# Shaping a Nanobody Against a Clostridial DUF6673 Protein

The nanobody covered a mostly helical surface of its target, a DUF6673 domain-containing protein from Clostridia. One long helical stretch, rich in alanine, lay against the framework and all three complementarity-determining regions (CDRs). An earlier stretch offered CDR3 a mixture of hydrophobic side chains and glutamates.

Target sequence: MMKDDLTIWHIHGLELPLDIEEADTVEKYEAALAQLEQDVPEDKSAGAAAYIRAYCKAFRTFYDTLFGEGTAEQIFSGIPDHARRYTAVYGEFLTFVAKQAAQSQAESMQLKKKYLPKGGRR

Starting nanobody: QVQLVESGGGMVQPGGSLRLSCAASGFTFSKYNMSWVRRAPGKGPEWVSTILSDGGNKNYADSVKGRFTISRDNAKNTLYLQMNSLKPEDTALYYCAAIPRATLDFHWGQGTQVTVSS

Modelled complex:
Amino acid sequence: MMKDDLTIWHIHGLELPLDIEEADTVEKYEAALAQLEQDVPEDKSAGAAAYIRAYCKAFRTFYDTLFGEGTAEQIFSGIPDHARRYTAVYGEFLTFVAKQAAQSQAESMQLKKKYLPKGGRR
Amino acid sequence: QVQLVESGGGMVQPGGSLRLSCAASGFTFSKYNMSWVRRAPGKGPEWVSTILSDGGNKNYADSVKGRFTISRDNAKNTLYLQMNSLKPEDTALYYCAAIPRATLDFHWGQGTQVTVSS
């Protein structure tokens, strides 16, 4: 299949569905993001190794919340707790979300033009 | 109030360069991941690049990899896109987007036009 389904995240051989236009998904995603912000350590006061372990654990919890228990183990199979490698995966995840958000934004503008007279152009 | 204002677009010949800027206000810029998205005439949106809040991790669409560079200056609340070796197919309206930390309500700019033609 040459065209990608924008609701499927392709990462390390996995195909992980997340549809940001579904209400239950939005609630779960926003809760997971809020929890991630709370879980990511603010500084290295407990030591560099403890920081790295907590940092990586925060992201594992995030992906398991979004995609189901055991998902992070698959994503990071064979990858040690390593801050930059975990951050790189998050960058790919945000790219996946941004592609959906761009499409959703364009479609929302079309819907407003069709059903709400005098287009509410953003 | 949240604002994203793109600038730096214009008309340029193939092979030329442009640097786009996106000035942000009304939110804590340094906490937001940022993207560039473009929309060519008659086409749907195309994601171009994403940069994480600390400026370290960057991703690019295959069509621009090696030619475009995303960057940010958190002290100036500004996102940049350096575009080199421009091609006619890069002609588009370029938007910046701020990715909120805890919601899916992305903040979008109005866009800046880039036109690459002989």
């Amino acid at each position: 299949m040459m065209k990608d389904d924008l609701t499927i995240w392709h990462i390390h051989g996995l195909e992980l569905p997340l549809d940001i236009e579904e209400a239950d998904t939005v609630e779960k995603y926003e809760a997971a993001l809020a929890q991630l912000e709370q879980d990511v350590p603010e500084d290295k006061s407990a030591g560099a190794a403890a920081y790295i372990r907590a940092y990586c654990k925060a992201f594992r919890t995030f992906y398991d919340t979004l995609f189901g228990e055991g998902t992070a183990e698959q994503i990071f199979s064979g990858i040690p707790d390593h801050a930059r490698r975990y951050t790189a995966v998050y960058g790919e995840f945000l790219t996946f979300v941004a592609k959906q958000a761009a499409q959703s934004q364009a479609e929302s503008m079309q819907l407003k033009k069709k059903y709400l007279p005098k287009g509410g152009r953003r | 109030q949240v604002q994203l204002v793109e600038s730096g677009g214009g008309m340029v010949q193939p092979g030329g360069s442009l640097r786009l800027s996106c000035a942000a206000s009304g939110f804590t810029f340094s906490k937001y991941n940022m993207s560039w998205v473009r929309r060519a005439p008659g086409k749907g949106p195309e994601w171009v690049s994403t940069i994480l809040s600390d400026g370290g991790n960057k991703n690019y669409a295959d069509s621009v990899k090696g030619r475009f560079t995303i960057s940010r200056d958190n002290a100036k609340n500004t996102l940049y896109l350096q575009m080199n070796s421009l091609k006619p197919e890069d002609t588009a309206l370029y938007y910046c987007a701020a990715i909120p930390r805890a919601t899916l309500d992305f903040h979008w700019g109005q866009g800046t036009q880039v036109t690459v033609s002989s």

All structures and binding changes described here were computed, and none was observed in an experiment. Residues are numbered sequentially along each chain, without an antibody numbering scheme. Each mutant was made from, and compared with, the best design so far, called the template.

## 1. R101H

After R101H, the binder was predicted to hold the target about as tightly as the template did. In CDR3, Arg101 had packed against target Glu37 and formed a salt bridge with it. Histidine kept only the packing, suggesting that the charge pair was dispensable here. The template retained arginine.

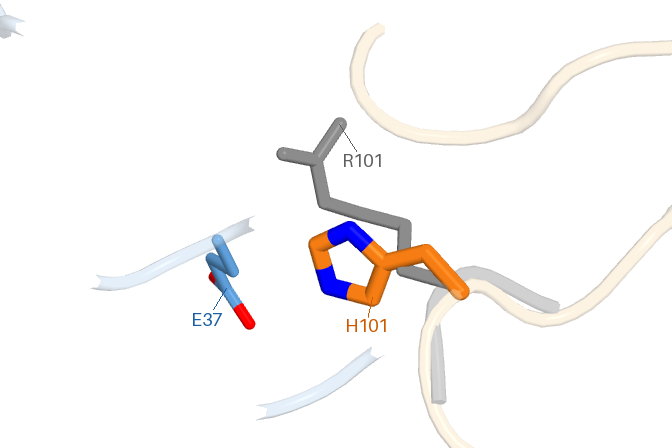
R101H beside target Glu37, with the old side chain gray, the new one orange and target residues blue. Each close-up shows one of several predicted models, with close polar atoms joined by dashes; the text follows the consensus of the predictions, so the two can differ.

## 2. F106V

In predicted binding, the F106V mutant was impaired. The CDR3 phenylalanine had spanned target Val97, Ala98 and Ala101, whereas valine reached only Ala101. Binder Asn33 also lost its contact with target Leu94. Reduced hydrophobic coverage was a possible cause in this template, and Phe106 stayed.

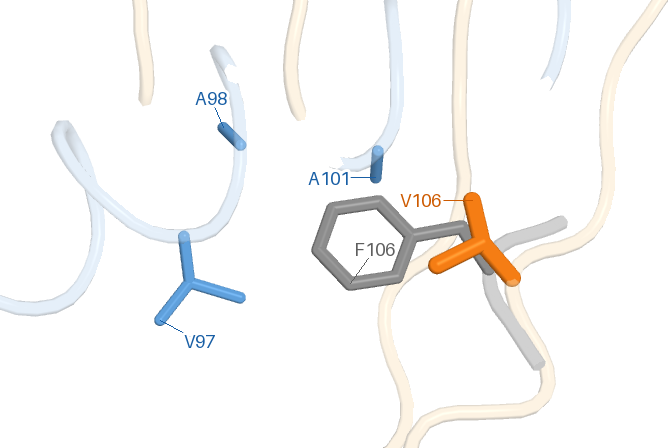
F106V with target Val97, Ala98 and Ala101.

## 3. A102T

Modelled binding after A102T was better than that of the template. This CDR3 alanine had only grazed target Glu30, Leu33 and Ala34. Threonine settled against target Leu33 and Glu37, probably because its larger, branched side chain closed a gap. The mutant became the template.

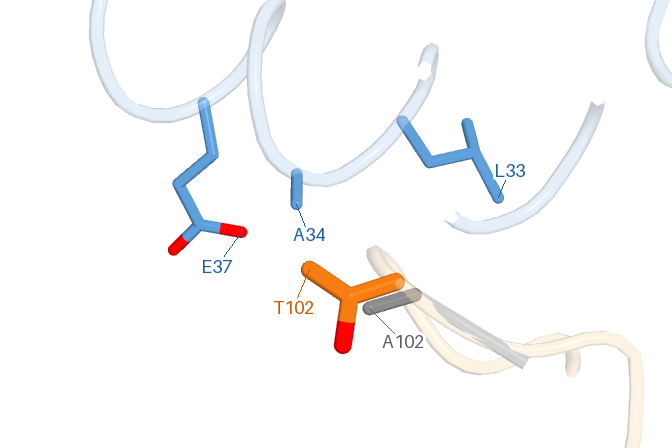
A102T with target Leu33, Ala34 and Glu37.

## 4. S35M

S35M was expected to lower affinity sharply. Ser35 in CDR1 had scarcely reached target Ala98. Methionine contacted both Leu94 and Ala98, but binder Phe106 lost its own hold on Ala98. The long side chain may have crowded the interface, and it was not kept.

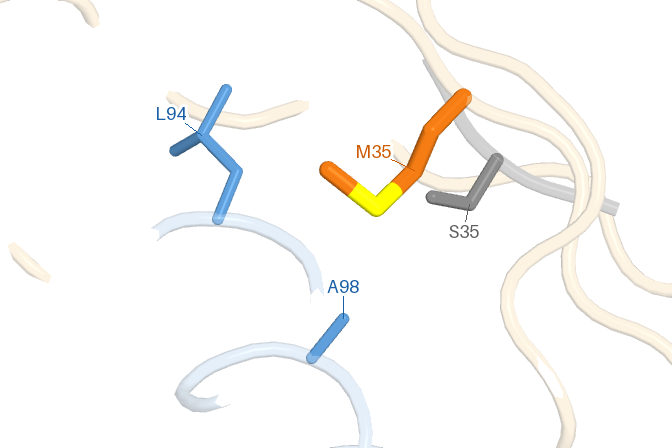
S35M with target Leu94 and Ala98.

## 5. T102L

T102L rendered the binder neither more nor less potent in predicted binding. Leucine, like threonine, rested against target Leu33 and Glu37, which suggested that this CDR3 position did not require a hydroxyl group. Thr102 remained.

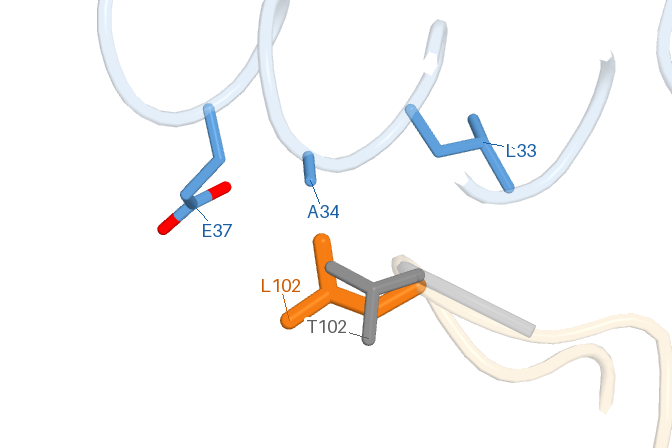
T102L with target Leu33, Ala34 and Glu37.

## 6. I99V

After I99V, the modelled binder held on far more loosely than the template. Ile99 in CDR3 had brushed target Leu94 and Ala98, while valine made no lasting contact. Binder Pro45 lost target Ala106, and binder Asn57 gained target Thr87. These modest changes did not readily explain so large a penalty. Isoleucine was retained.

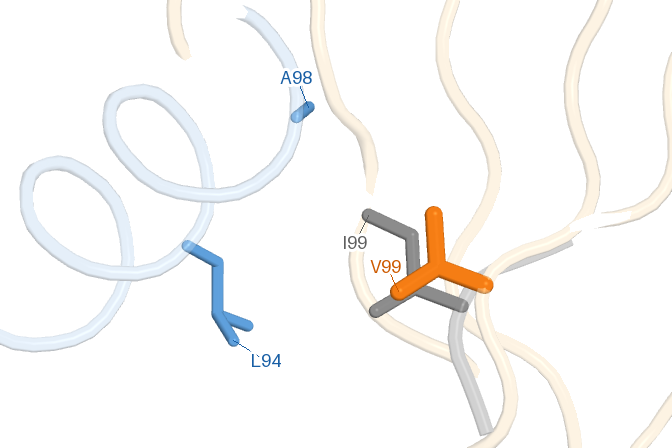
I99V with target Leu94 and Ala98.

## 7. F106V in the Thr102 template

Predicted binding was essentially unchanged when F106V was made in the Thr102 template. Valine again gave up the ring's packing and now merely skimmed target Ala101. This time, however, binder Ile99 gained a contact with target Ala98, which may have compensated. The cost of a mutation thus appeared to depend on its background. The template kept Phe106.

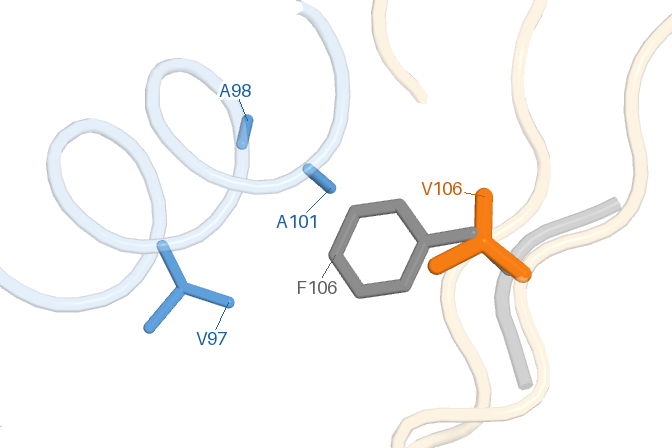
F106V beside target Val97, Ala98 and Ala101.

## 8. L104D

Computed binding after L104D was far worse than that of the template. Leu104 in CDR3 had nestled against target Ile20, Val26 and Tyr29, with its backbone hydrogen-bonded to target Glu30. Aspartate made no stable contact, probably because a charged group suited that hydrophobic patch poorly.

The binder also shifted on the target. Its Phe106 left target Val97 and Ala98, its Ile99 met target Leu94, and its Pro100 contacted target Val97 and formed a backbone hydrogen bond to target Tyr29. The mutation was dropped.

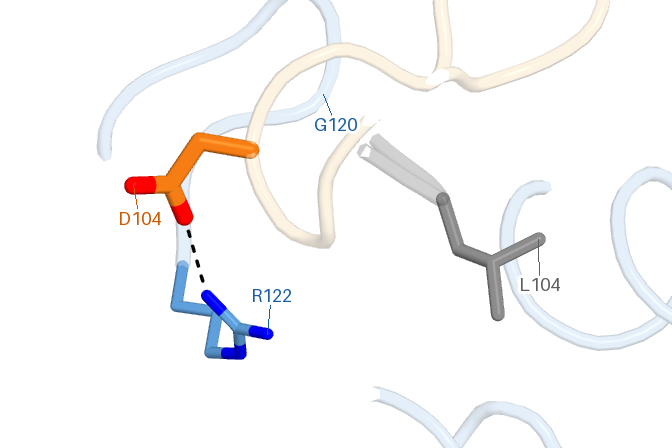
L104D, with the old binder laid onto the new pose and target Gly120 and Arg122 drawn.

## 9. N59T

N59T was expected to lower affinity for the target. Asn59 in CDR2 had lightly touched target Gly91, Glu92 and Thr95, and threonine formed a hydrogen bond to Thr95. The contacts did not account for the decline, and asparagine stayed.

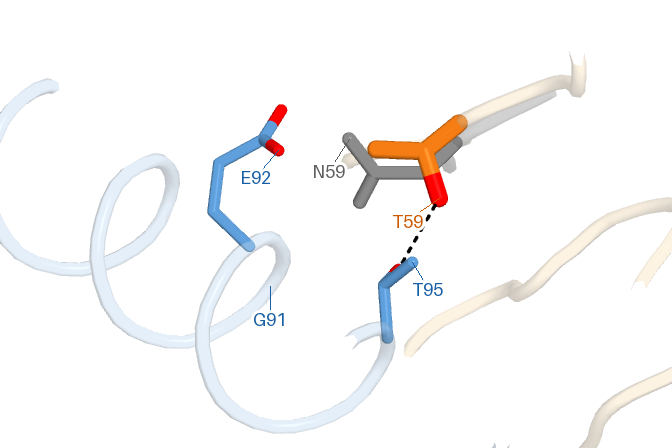
N59T with target Gly91, Glu92 and Thr95.

## 10. T102S

T102S rendered the binder far less potent in modelled binding. Threonine's packing against target Leu33 and Glu37 gave way to glancing contacts with Glu30 and Leu33, and binder Leu104 lost its backbone hydrogen bond to Glu30. New packing between binder Ile99 and target Leu94, and a hydrogen bond from binder Trp108 to target Gln105, did not compensate. Taken with alanine and leucine, serine implied that position 102 needed at least the bulk of threonine, which was retained.

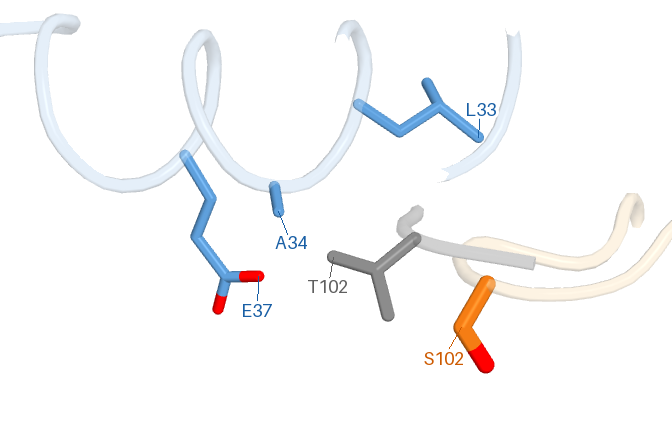
T102S with target Leu33, Ala34 and Glu37.

## 11. R101Y

After R101Y, the binder was predicted to grip more loosely than the template. Tyrosine replaced the salt bridge to target Glu37 with packing. Histidine had lost that bridge harmlessly in an earlier template, so the larger ring or the changed background may have mattered. Arg101 stayed.

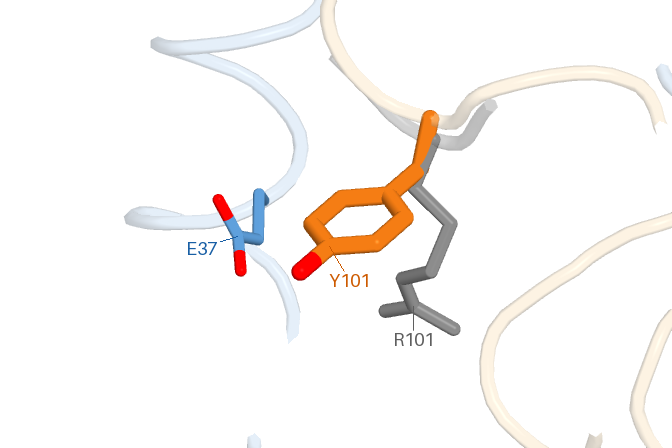
R101Y with target Glu37.

## 12. T50R

In computed binding, the T50R mutant was severely impaired. Thr50 in CDR2 had made only faint contact with target Thr95 and Ala98. Arginine lay against target Gly91 and hydrogen-bonded to its backbone and to Thr95. Accommodating a long, charged side chain plausibly cost more than those bonds returned, and the mutation was discarded.

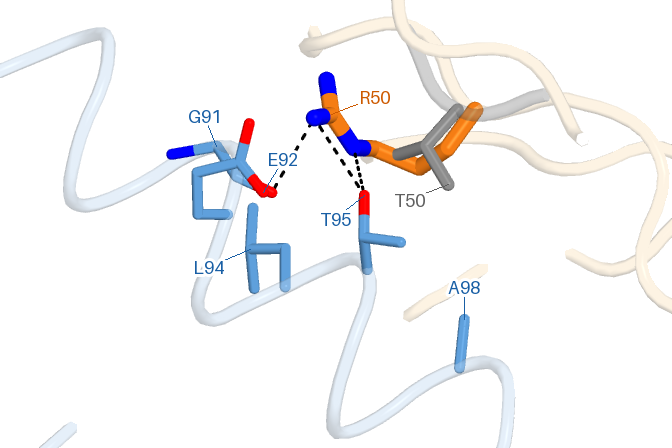
T50R with target Gly91, Glu92, Leu94, Thr95 and Ala98.

## 13. L52E

Predicted binding after L52E was much worse than that of the template. There, Leu52 in CDR2 had skimmed target Thr87, Gly91 and Leu94. Glutamate skimmed these and Tyr90, while binder Asn57 gained packing against target Thr87 and a hydrogen bond to its backbone. The contacts left the loss unexplained, although partly shielding a carboxylate from water could have been costly. Leucine was kept.

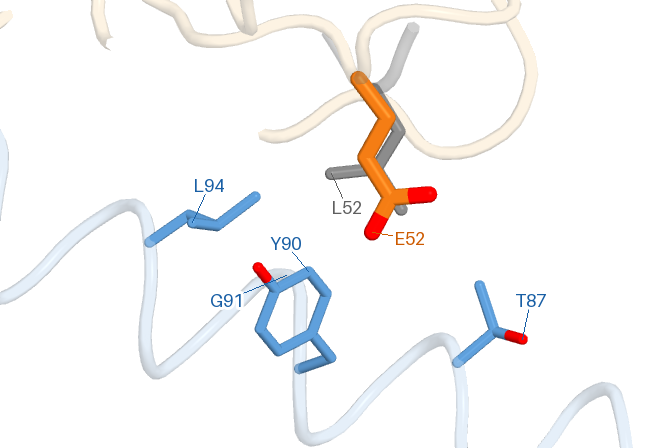
L52E with target Thr87, Tyr90, Gly91 and Leu94.

## 14. L104H

L104H was expected to reduce affinity greatly. Histidine kept neither the packing against target Ile20, Val26 and Tyr29 nor the backbone bond to Glu30. Binder Phe106 lost target Val97 and Ala98, although binder Ile99 gained Leu94 and Ala98 and binder Asn57 gained Thr87. As with aspartate, a polar side chain seemed unable to replace Leu104, which remained.

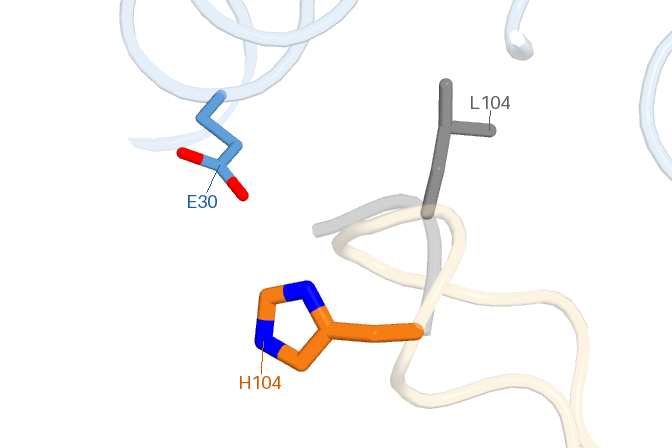
L104H, with the old binder laid onto the new pose and target Glu30 drawn.

## 15. N57T

N57T rendered the binder more potent in predicted binding. Asn57 in CDR2 had only just reached target Thr87, Ala88 and Gly91. Threonine packed against Thr87, perhaps helped by its methyl group. The mutation joined A102T in the template.

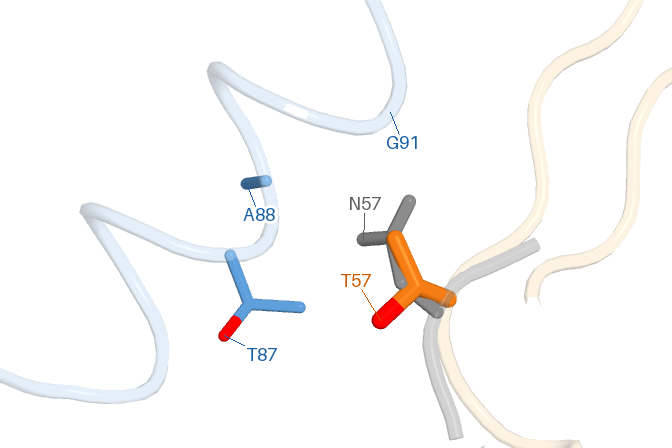
N57T with target Thr87, Ala88 and Gly91.

## 16. S35V

After S35V, the binder was computed to hold the target more tightly than the template did. Valine turned serine's marginal touch on target Ala98 into packing, and binder Ile99 gained target Leu94. Unlike methionine, it left binder Phe106 on Ala98, suggesting room for a compact hydrophobic group but not a long one. S35V was carried forward.

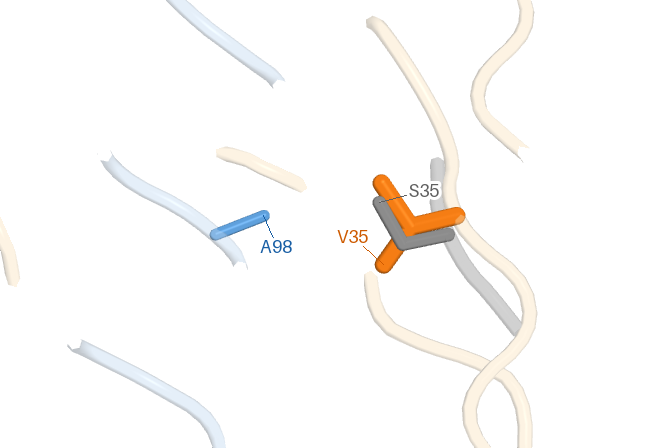
S35V with target Ala98.

## The final design and the target's preferences

The best design carried S35V+N57T+A102T. Its interface was modelled with confidence, and its predicted binding was far better than that of the starting nanobody.

Final nanobody: QVQLVESGGGMVQPGGSLRLSCAASGFTFSKYNMVWVRRAPGKGPEWVSTILSDGGTKNYADSVKGRFTISRDNAKNTLYLQMNSLKPEDTALYYCAAIPRTTLDFHWGQGTQVTVSS

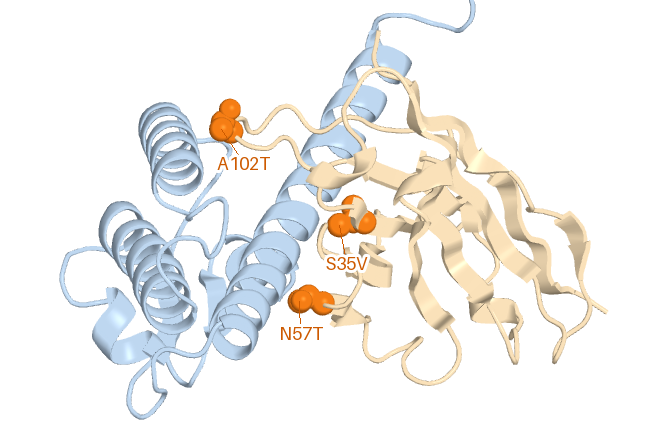
The final complex, with the target pale blue, the binder pale orange and the S35V+N57T+A102T side chains as orange spheres.

In CDR3, the predictions favored leucine at binder position 104, facing target Ile20, Val26 and Tyr29, and threonine or leucine at 102, against target Leu33. They also favored isoleucine over valine at 99 and arginine at 101, where histidine was tolerated. Binder Phe106 covered target Val97, Ala98 and Ala101, though its advantage over valine depended on the template.

Along the long helix, the predictions favored compact, branched side chains: valine at binder position 35 against target Ala98, and threonine at 57 against target Thr87. Binder Thr50, Leu52 and Asn59 each outperformed the one alternative tried. Framework residues Val37, Pro45, Trp47 and Trp108 also lined this helix but were never varied.

The predictions argued most strongly against polar residues at binder position 104, trimming the side chains at 99 or 102, long ones at 35 or 50, and a negative charge at 52. Added contacts or hydrogen bonds alone did not ensure better predicted binding.